Substitutions in a minibinder against a bacterial HEAT repeat protein

The binder covers two neighbouring features of its target, a bacterial HEAT repeat protein: a short stretch of helix and the long loop that follows it. All structures and binding effects described here come from computation, and none has been measured.

Target sequence: MPDWTPPSTVNLVDLGFMDSRSKLIDLAAFLDRVQRAGQQDDFRVQALKNALALLSLDEPRRAQEVLLSFSDPSLQPIEKATTQGAIGAFKA

Starting binder, 85 residues: SSKKLMKYIQKGLAIVIRKYIRENGLDNLDKLKNTPKVKKYAKAFKEILKSKKVKNPVDMLKSYLAQKFDKELAAKLINIFLDLV

Predicted starting complex, target first:
């Protein structure tokens, strides 16, 4: 008979809180440095701020809304493959 | 033409995938392959591959999805799509 254990109740907050806290502090520090440097008008900084507002959603779809907020919503097709990396945010 | 068909596939996948993500989230992306429109685009893409009239069509589609979503998601999406082709 194989060694079987019952499903454990994993406390997701115990596992992930400190990492999430660290990432949030790092993001805040980055935004502070950008503002002190006078670079806050960059569209990528605005994209980060818009994505942060999506964290206020009271529904379990925050991750997909954040991902889509950085994506190019246009349908314009391409005619050849590119090796250029994504910029990581969409400029309207 | 094969170029027109490739544009049709790109646009159609972007629409269907964006709708799927909004309705179902980022979990269970494998179920995207059960969508009738995705199966239709896979059949059309098989014709693109057979025709050999489009240069590097897999790389082109992957590049498109990376632009419309992100690089990591595009890699997952292309693998799901190619399983149907």
């Amino acid at each position: 008979m194989p060694d079987w254990t019952p499903p454990s109740t994993v406390n997701l907050v115990d596992l992930g809180f400190m990492d999430s806290r660290s990432k949030l502090i790092d993001l805040a520090a980055f935004l502070d440095r950008v503002q002190r440097a006078g670079q806050q008008d960059d569209f990528r900084v605005q994209a980060l701020k818009n994505a942060l507002a999506l964290l206020s959603l009271d529904e379990p779809r925050r991750a997909q809304e954040v991902l889509l907020s950085f994506s190019d919503p246009s349908l314009q097709p391409i005619e050849k493959a590119t090796t250029q990396g994504a910029i990581g945010a969409f400029k309207a | 033409s094969s170029k027109k068909l490739m544009k049709y596939i790109q646009k159609g996948l972007a629409i269907v995938i964006r709708k799927y993500i909004r309705e179902n989230g980022l979990d269970n992306l494998d179920k995207l392959k059960n969508t009738p429109k995705v199966k239709k685009y896979a059949k059309a893409f098989k014709e693109i591959l057979k025709s050999k009239k489009v240069k590097n069509p897999v790389d082109m589609l992957k590049s498109y999805l990376a632009q419309k979503f992100d690089k990591e998601l595009a890699a997952k999406l292309i693998n799901i799509f190619l399983d149907l082709v």

The target's helix presents A63, Q64, L67 and L68, and its loop runs from S71 to I87, mixing nonpolar side chains with charged and polar ones. The binder meets this surface mainly with its helices 1 and 4. Each design is built on, and compared with, the best binder so far, called the template.

Design 1. Predicted effect on affinity, R22M + M60I: beneficial. In helix 1, binder R22 forms a salt bridge with target E65 and rests against target L68. Methionine keeps only the nonpolar contact, and a backbone hydrogen bond from binder I21 to target Q64 also disappears. In helix 4, isoleucine lies against target I78, E79 and K80, as methionine did. Both new side chains may suit these partly nonpolar spots, but neither can be credited alone. The pair enters the template.

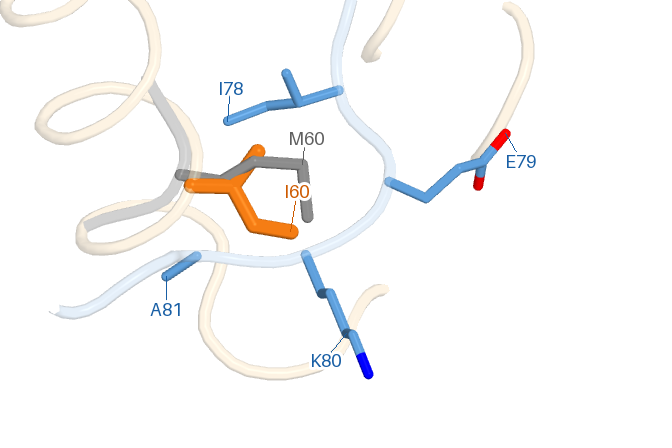
Binder substitution M60I beside target I78, E79, K80 and A81, with the old side chain in gray, the new one in orange and target residues in blue. Throughout, dashed lines are the polar contacts of just the one model drawn; only those that persist from model to model count as bonds in the text.

Design 2. I15Q + I60Y yields a binder predicted to grip the target far less firmly than the template does. Binder I15, in helix 1, touches target L75, while binder I60 sits against target I78 to K80. The variant has no reliable docked arrangement, so its new contacts are unknown. A polar glutamine beside leucine or a bulky ring at position 60 could be responsible. The template stays.

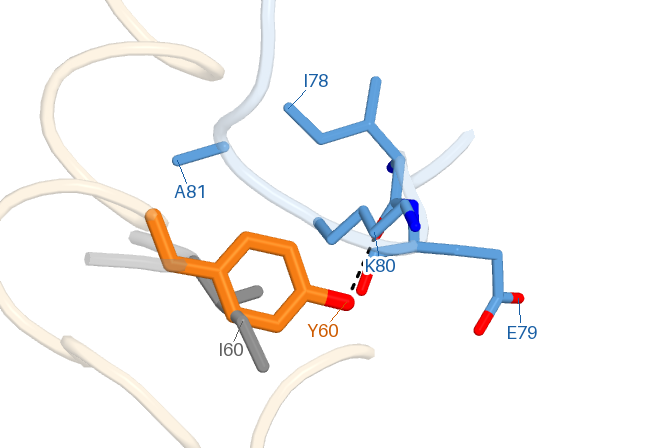
Binder substitution I60Y near target I78, E79, K80 and A81.

Design 3. With I60K, the binder is expected to grip the target much worse, and the complex can no longer be modelled with confidence. Lysine might seem a good partner for target E79, but it also brings a positive charge toward target K80 and the nonpolar I78. Since methionine and isoleucine both fit here, the site probably prefers an uncharged, aliphatic side chain. I60 is kept.

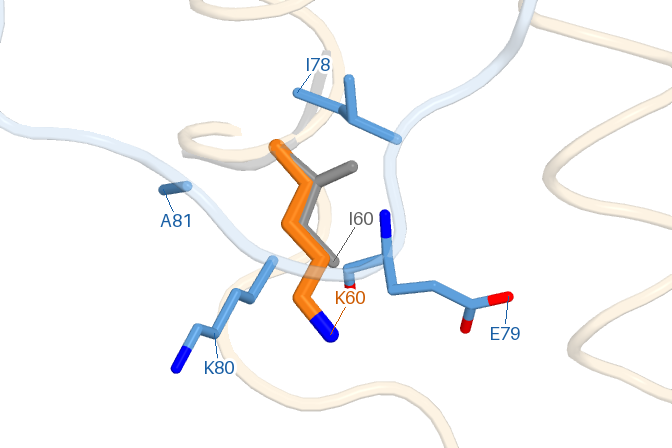
Binder substitution I60K, overlaid on the earlier design's pose, beside target I78, E79, K80 and A81.

Design 4. Let's talk about K68L, which is predicted to help binding. In helix 4, binder K68 makes a salt bridge with target D72 and hydrogen bonds with target S74. Leucine gives these up, keeps the backbone hydrogen bond to target S71 and settles against target L75. Binder A14 and R18 also reach L75, and R18 gains a hydrogen bond to S71, although binder K11 and R18 lose contact with target P77 and P73, respectively. Burying nonpolar surface plausibly outweighs polar bonds that must compete with water. K68L joins the template.

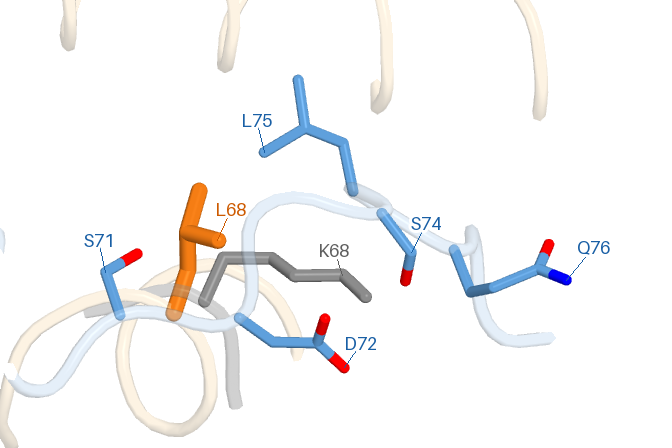
Binder substitution K68L beside target S71, D72, S74, L75 and Q76.

Design 5. It seems from the model that the D59E variant binds about as strongly as the template. This helix 4 position only grazes target A81, whether it holds aspartate or the longer glutamate. Binder I15 loses contact with target L75, at no apparent cost. A charge-preserving change at the rim probably has little to act on, and it is not carried forward.

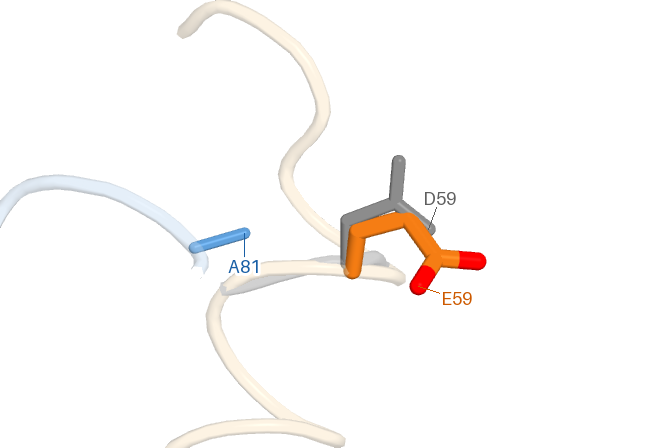
Binder substitution D59E near target A81.

Design 6. Should I21L be adopted, the target is expected to be held about equally tightly. In helix 1, binder I21 nestles against target Q64, L67 and L68, whereas leucine merely brushes the first two. Binder L73 also loses target L67, while binder L26 picks up target Q64. That gain may partly compensate, but the contacts do not fully explain the tie. The template keeps I21.

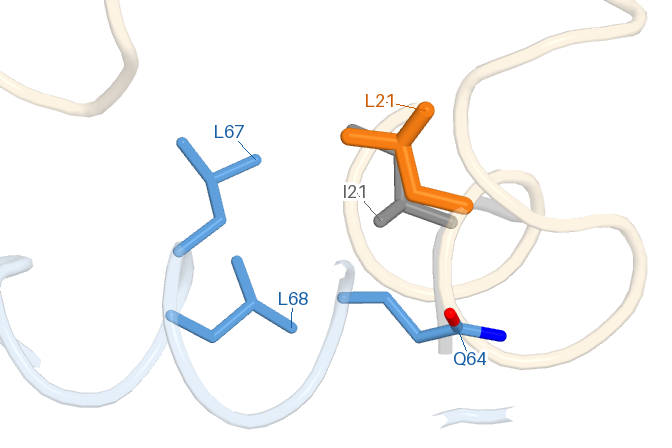
Binder substitution I21L beside target Q64, L67 and L68.

Design 7. The computed effect of K7L on affinity is beneficial. In helix 1, binder K7 touches target P77 and forms a salt bridge with target E79. Leucine retains only the proline contact. Elsewhere, binder R18 adds a hydrogen bond to the backbone of target S71 and regains target P73, and binder Y64 reaches target Q76, while binder K11, A14 and I15 let go of target L75. Leucine may be the better match for the nonpolar proline ring, or the gain may come from this wider resettling. K7L is carried forward.

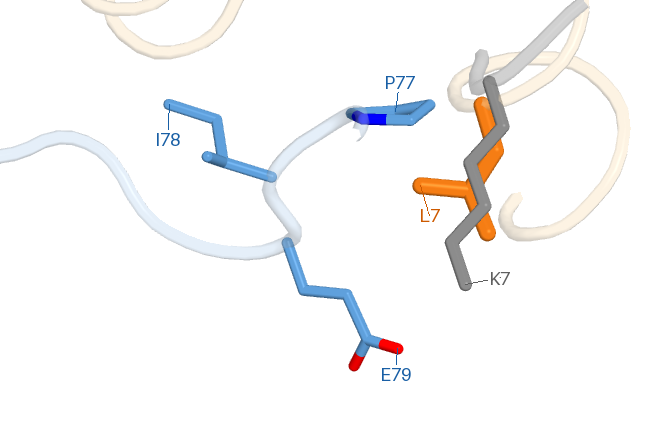
Binder substitution K7L beside target P77, I78 and E79.

Design 8. R18S + L68F gives a binder expected to grip far less firmly than the template. Binder R18, in helix 1, lies along target L68 and P73 and hydrogen bonds to both the side chain and backbone of target S71. Binder L68 also bonds to S71 and touches target L75. No trustworthy complex emerges for the variant. Serine is probably too short to replace arginine, and phenylalanine may crowd the loop, but the two effects cannot be separated. Both are discarded.

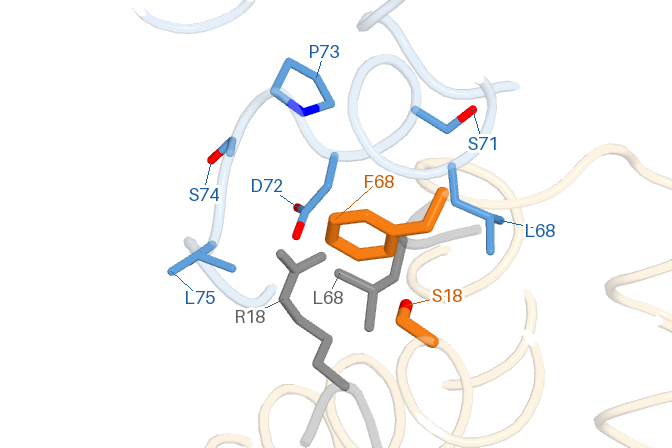
Binder substitutions R18S and L68F beside target L68 and S71 to L75.

Design 9. With F69L, the modelled grip on the target is worse. In helix 4, binder F69 spans target L67 and S71, but leucine reaches only L67. Binder R18 loses its bond to the backbone of S71, and binder I60 loses target A81. New contacts from binder L26 to target Q64 and binder Q67 to target A86 do not make up for this. The broad ring seems to fill the junction of helix and loop better, and F69 remains.

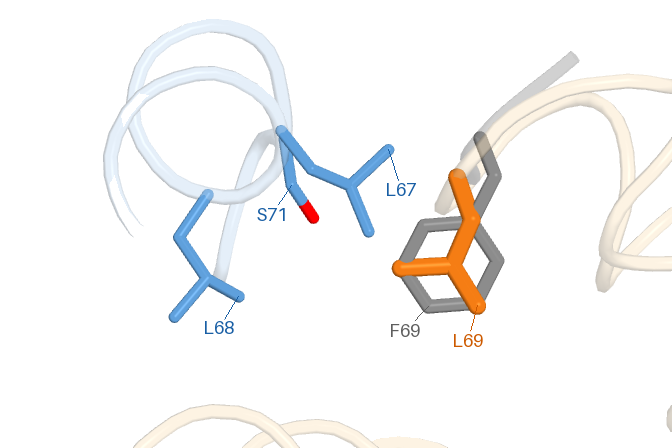
Binder substitution F69L beside target L67, L68 and S71.

Design 10. Now consider R18L, which is predicted to hurt binding severely and leaves the binder's placement uncertain. Leucine could in principle cover some of target L68 and P73, but its side chain cannot form arginine's hydrogen bonds to target S71. Position 18 therefore appears to need both reach and a polar tip, which serine in design 8 could not supply together either. R18 stays.

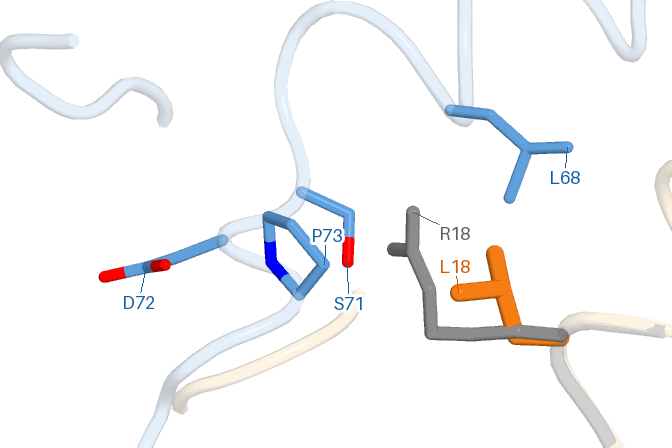
Binder substitution R18L, overlaid on the earlier design's pose, beside target L68, S71, D72 and P73.

Design 11. The K11R + D70N variant appears, by prediction, to bind much less strongly than the template. Binder position 11, in helix 1, still touches target P77, and position 70, in a loop, still only skims target L67. Farther away, binder I21 loses target Q64 and L67 and binder Y64 loses target Q76, while new contacts form with target Q64, L68 and A86. These shifts do not clearly account for so large a drop, and neither substitution is kept.

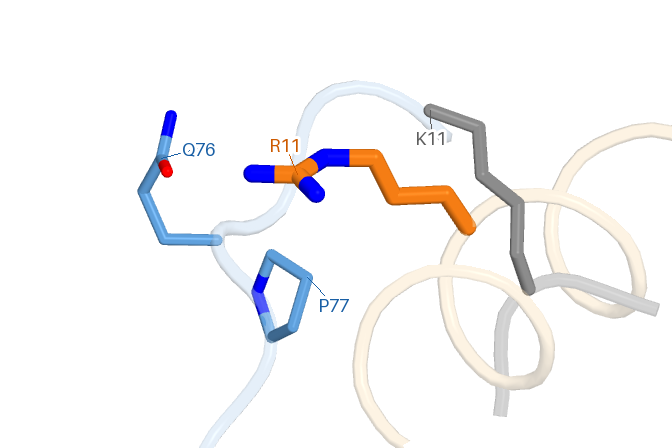
Binder substitution K11R near target Q76 and P77.

Design 12. Should F69T + L73M be adopted, the target is predicted to be held far more weakly. Threonine at binder position 69 keeps target L67 but loses target S71, and methionine at 73, in helix 5, touches L67 as leucine did. Binder R18 and Y64 lose their hydrogen bonds to the backbone of target S71 and L75, and binder I21 slips off target L67. This echoes design 9, where a smaller residue also replaces F69, though L73M may share the blame. The template is unchanged.

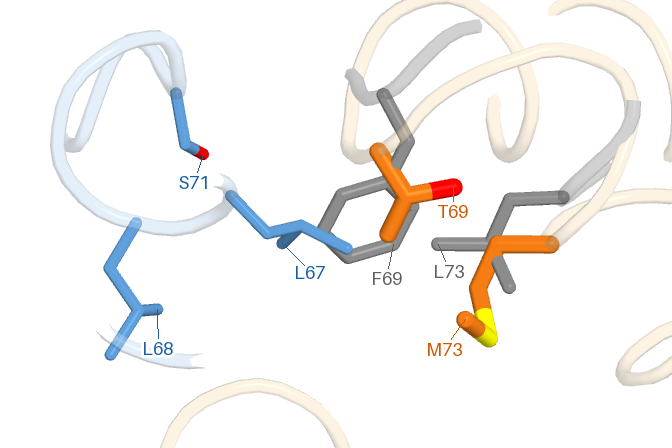
Binder substitutions F69T and L73M beside target L67, L68 and S71.

Design 13. Expected effect on affinity, L68E: strongly detrimental. Binder L68 normally rests on target L75, and with glutamate there is no dependable model of the complex. The substitution would put a negative charge beside that leucine and near the acidic target D72. The original lysine could pair with D72, whereas glutamate would probably repel it. Leucine is retained.

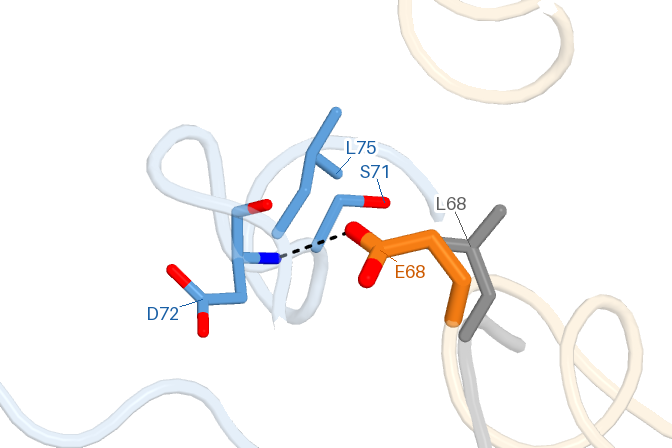
Binder substitution L68E beside target S71, D72 and L75.

Design 14. L68A produces a binder whose computed grip is far weaker than the template's. Alanine makes only glancing contact with target S71, D72 and L75, and the backbone hydrogen bond to S71 is gone. Binder R18 and F69 also lose interactions with S71, and a new bond from binder K11 to the backbone of target L75 does not compensate. Being nonpolar is apparently not enough here: the side chain must also fill the space. L68A is set aside.

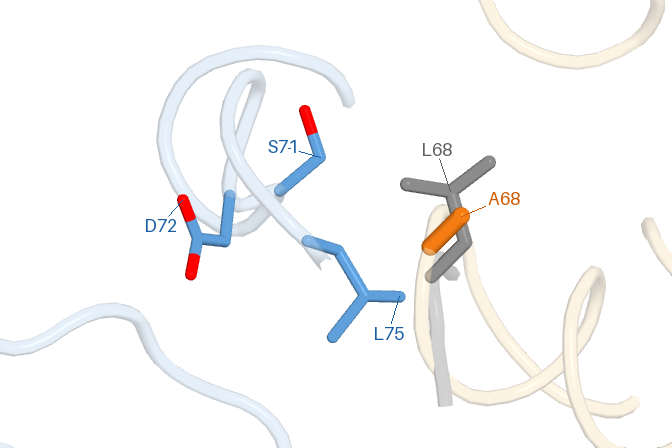
Binder substitution L68A beside target S71, D72 and L75.

Design 15. With A66P + L73Y, the binder is predicted to grip much worse and cannot be placed reliably on the target. Binder A66 hardly meets target A86, but it lies within helix 4, where proline would interrupt the backbone hydrogen bonding. Tyrosine at binder position 73 may also be too large for leucine's place against target L67. Either could explain the result, and neither is adopted.

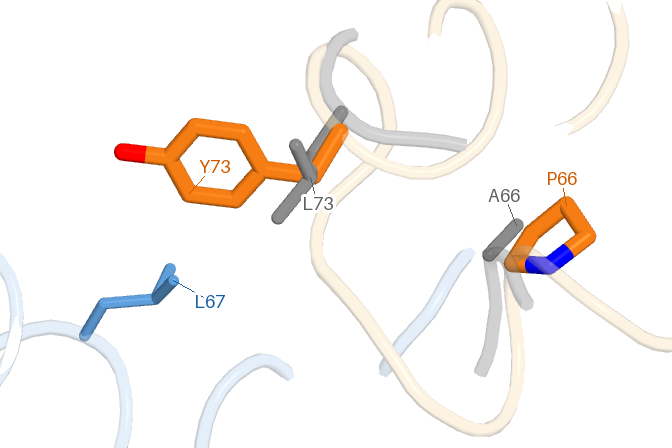
Binder substitutions A66P and L73Y, overlaid on the earlier design's pose, with target L67.

Design 16. Let's look at Q67V, which is expected to hurt binding. In helix 4, binder Q67 hydrogen bonds to the backbone of target Q84 and G85. Valine exchanges those bonds for nonpolar contact with target L75 and A86, and binder R18 loses touch with target L68. Exposed backbone groups probably need a polar partner, making this a poor trade. Q67 stays.

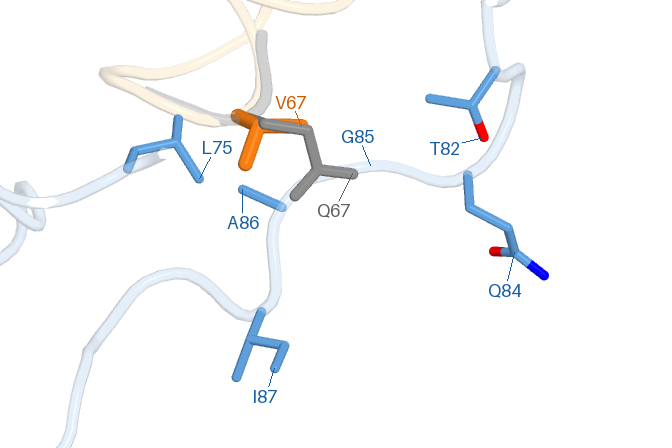
Binder substitution Q67V beside target L75, T82 and Q84 to I87.

The best binder overall is design 7, which carries K7L + R22M + M60I + K68L. It is predicted to bind far better than the starting binder, and its interface is modelled with confidence.

Final sequence: SSKKLMLYIQKGLAIVIRKYIMENGLDNLDKLKNTPKVKKYAKAFKEILKSKKVKNPVDILKSYLAQLFDKELAAKLINIFLDLV

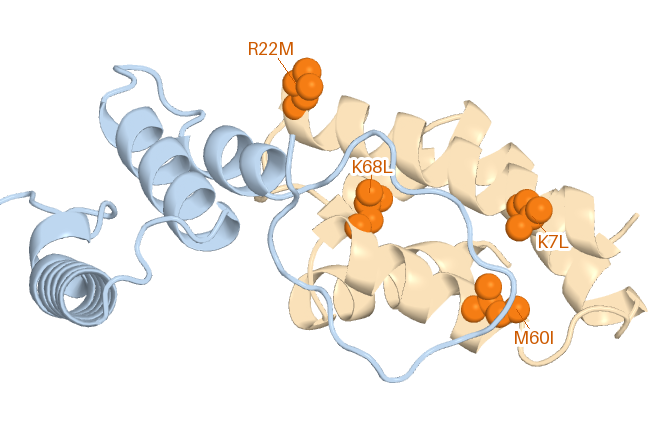
The final complex, with the target in pale blue, the binder in pale orange and side chains that differ from the start as orange spheres.

For this target, the predictions favor well-fitted nonpolar side chains combined with hydrogen bonds to the long loop. On the binder, they favor leucine at 7 against target P77, leucine at 68 against target L75, and phenylalanine at 69 across target L67 and S71. Isoleucine at 60 and methionine at 22 are supported as a pair. Binder I21, L26 and L73 complete the cover of the target's helix.

The favored polar anchors are binder R18, bonded to target S71, and binder Q67, bonded to the backbone of target Q84 and G85. Binder Q10, S63 and Y64 also bond to the loop backbone, although they remain untested. The starting salt bridges to target E65, D72 and E79 all appear dispensable.

The predictions argue against lysine at binder position 60, an acidic or very small residue at 68, a smaller residue at 69, and trading the hydrogen bonds of R18 or Q67 for nonpolar contact. Proline within helix 4 is best avoided on general chemical grounds.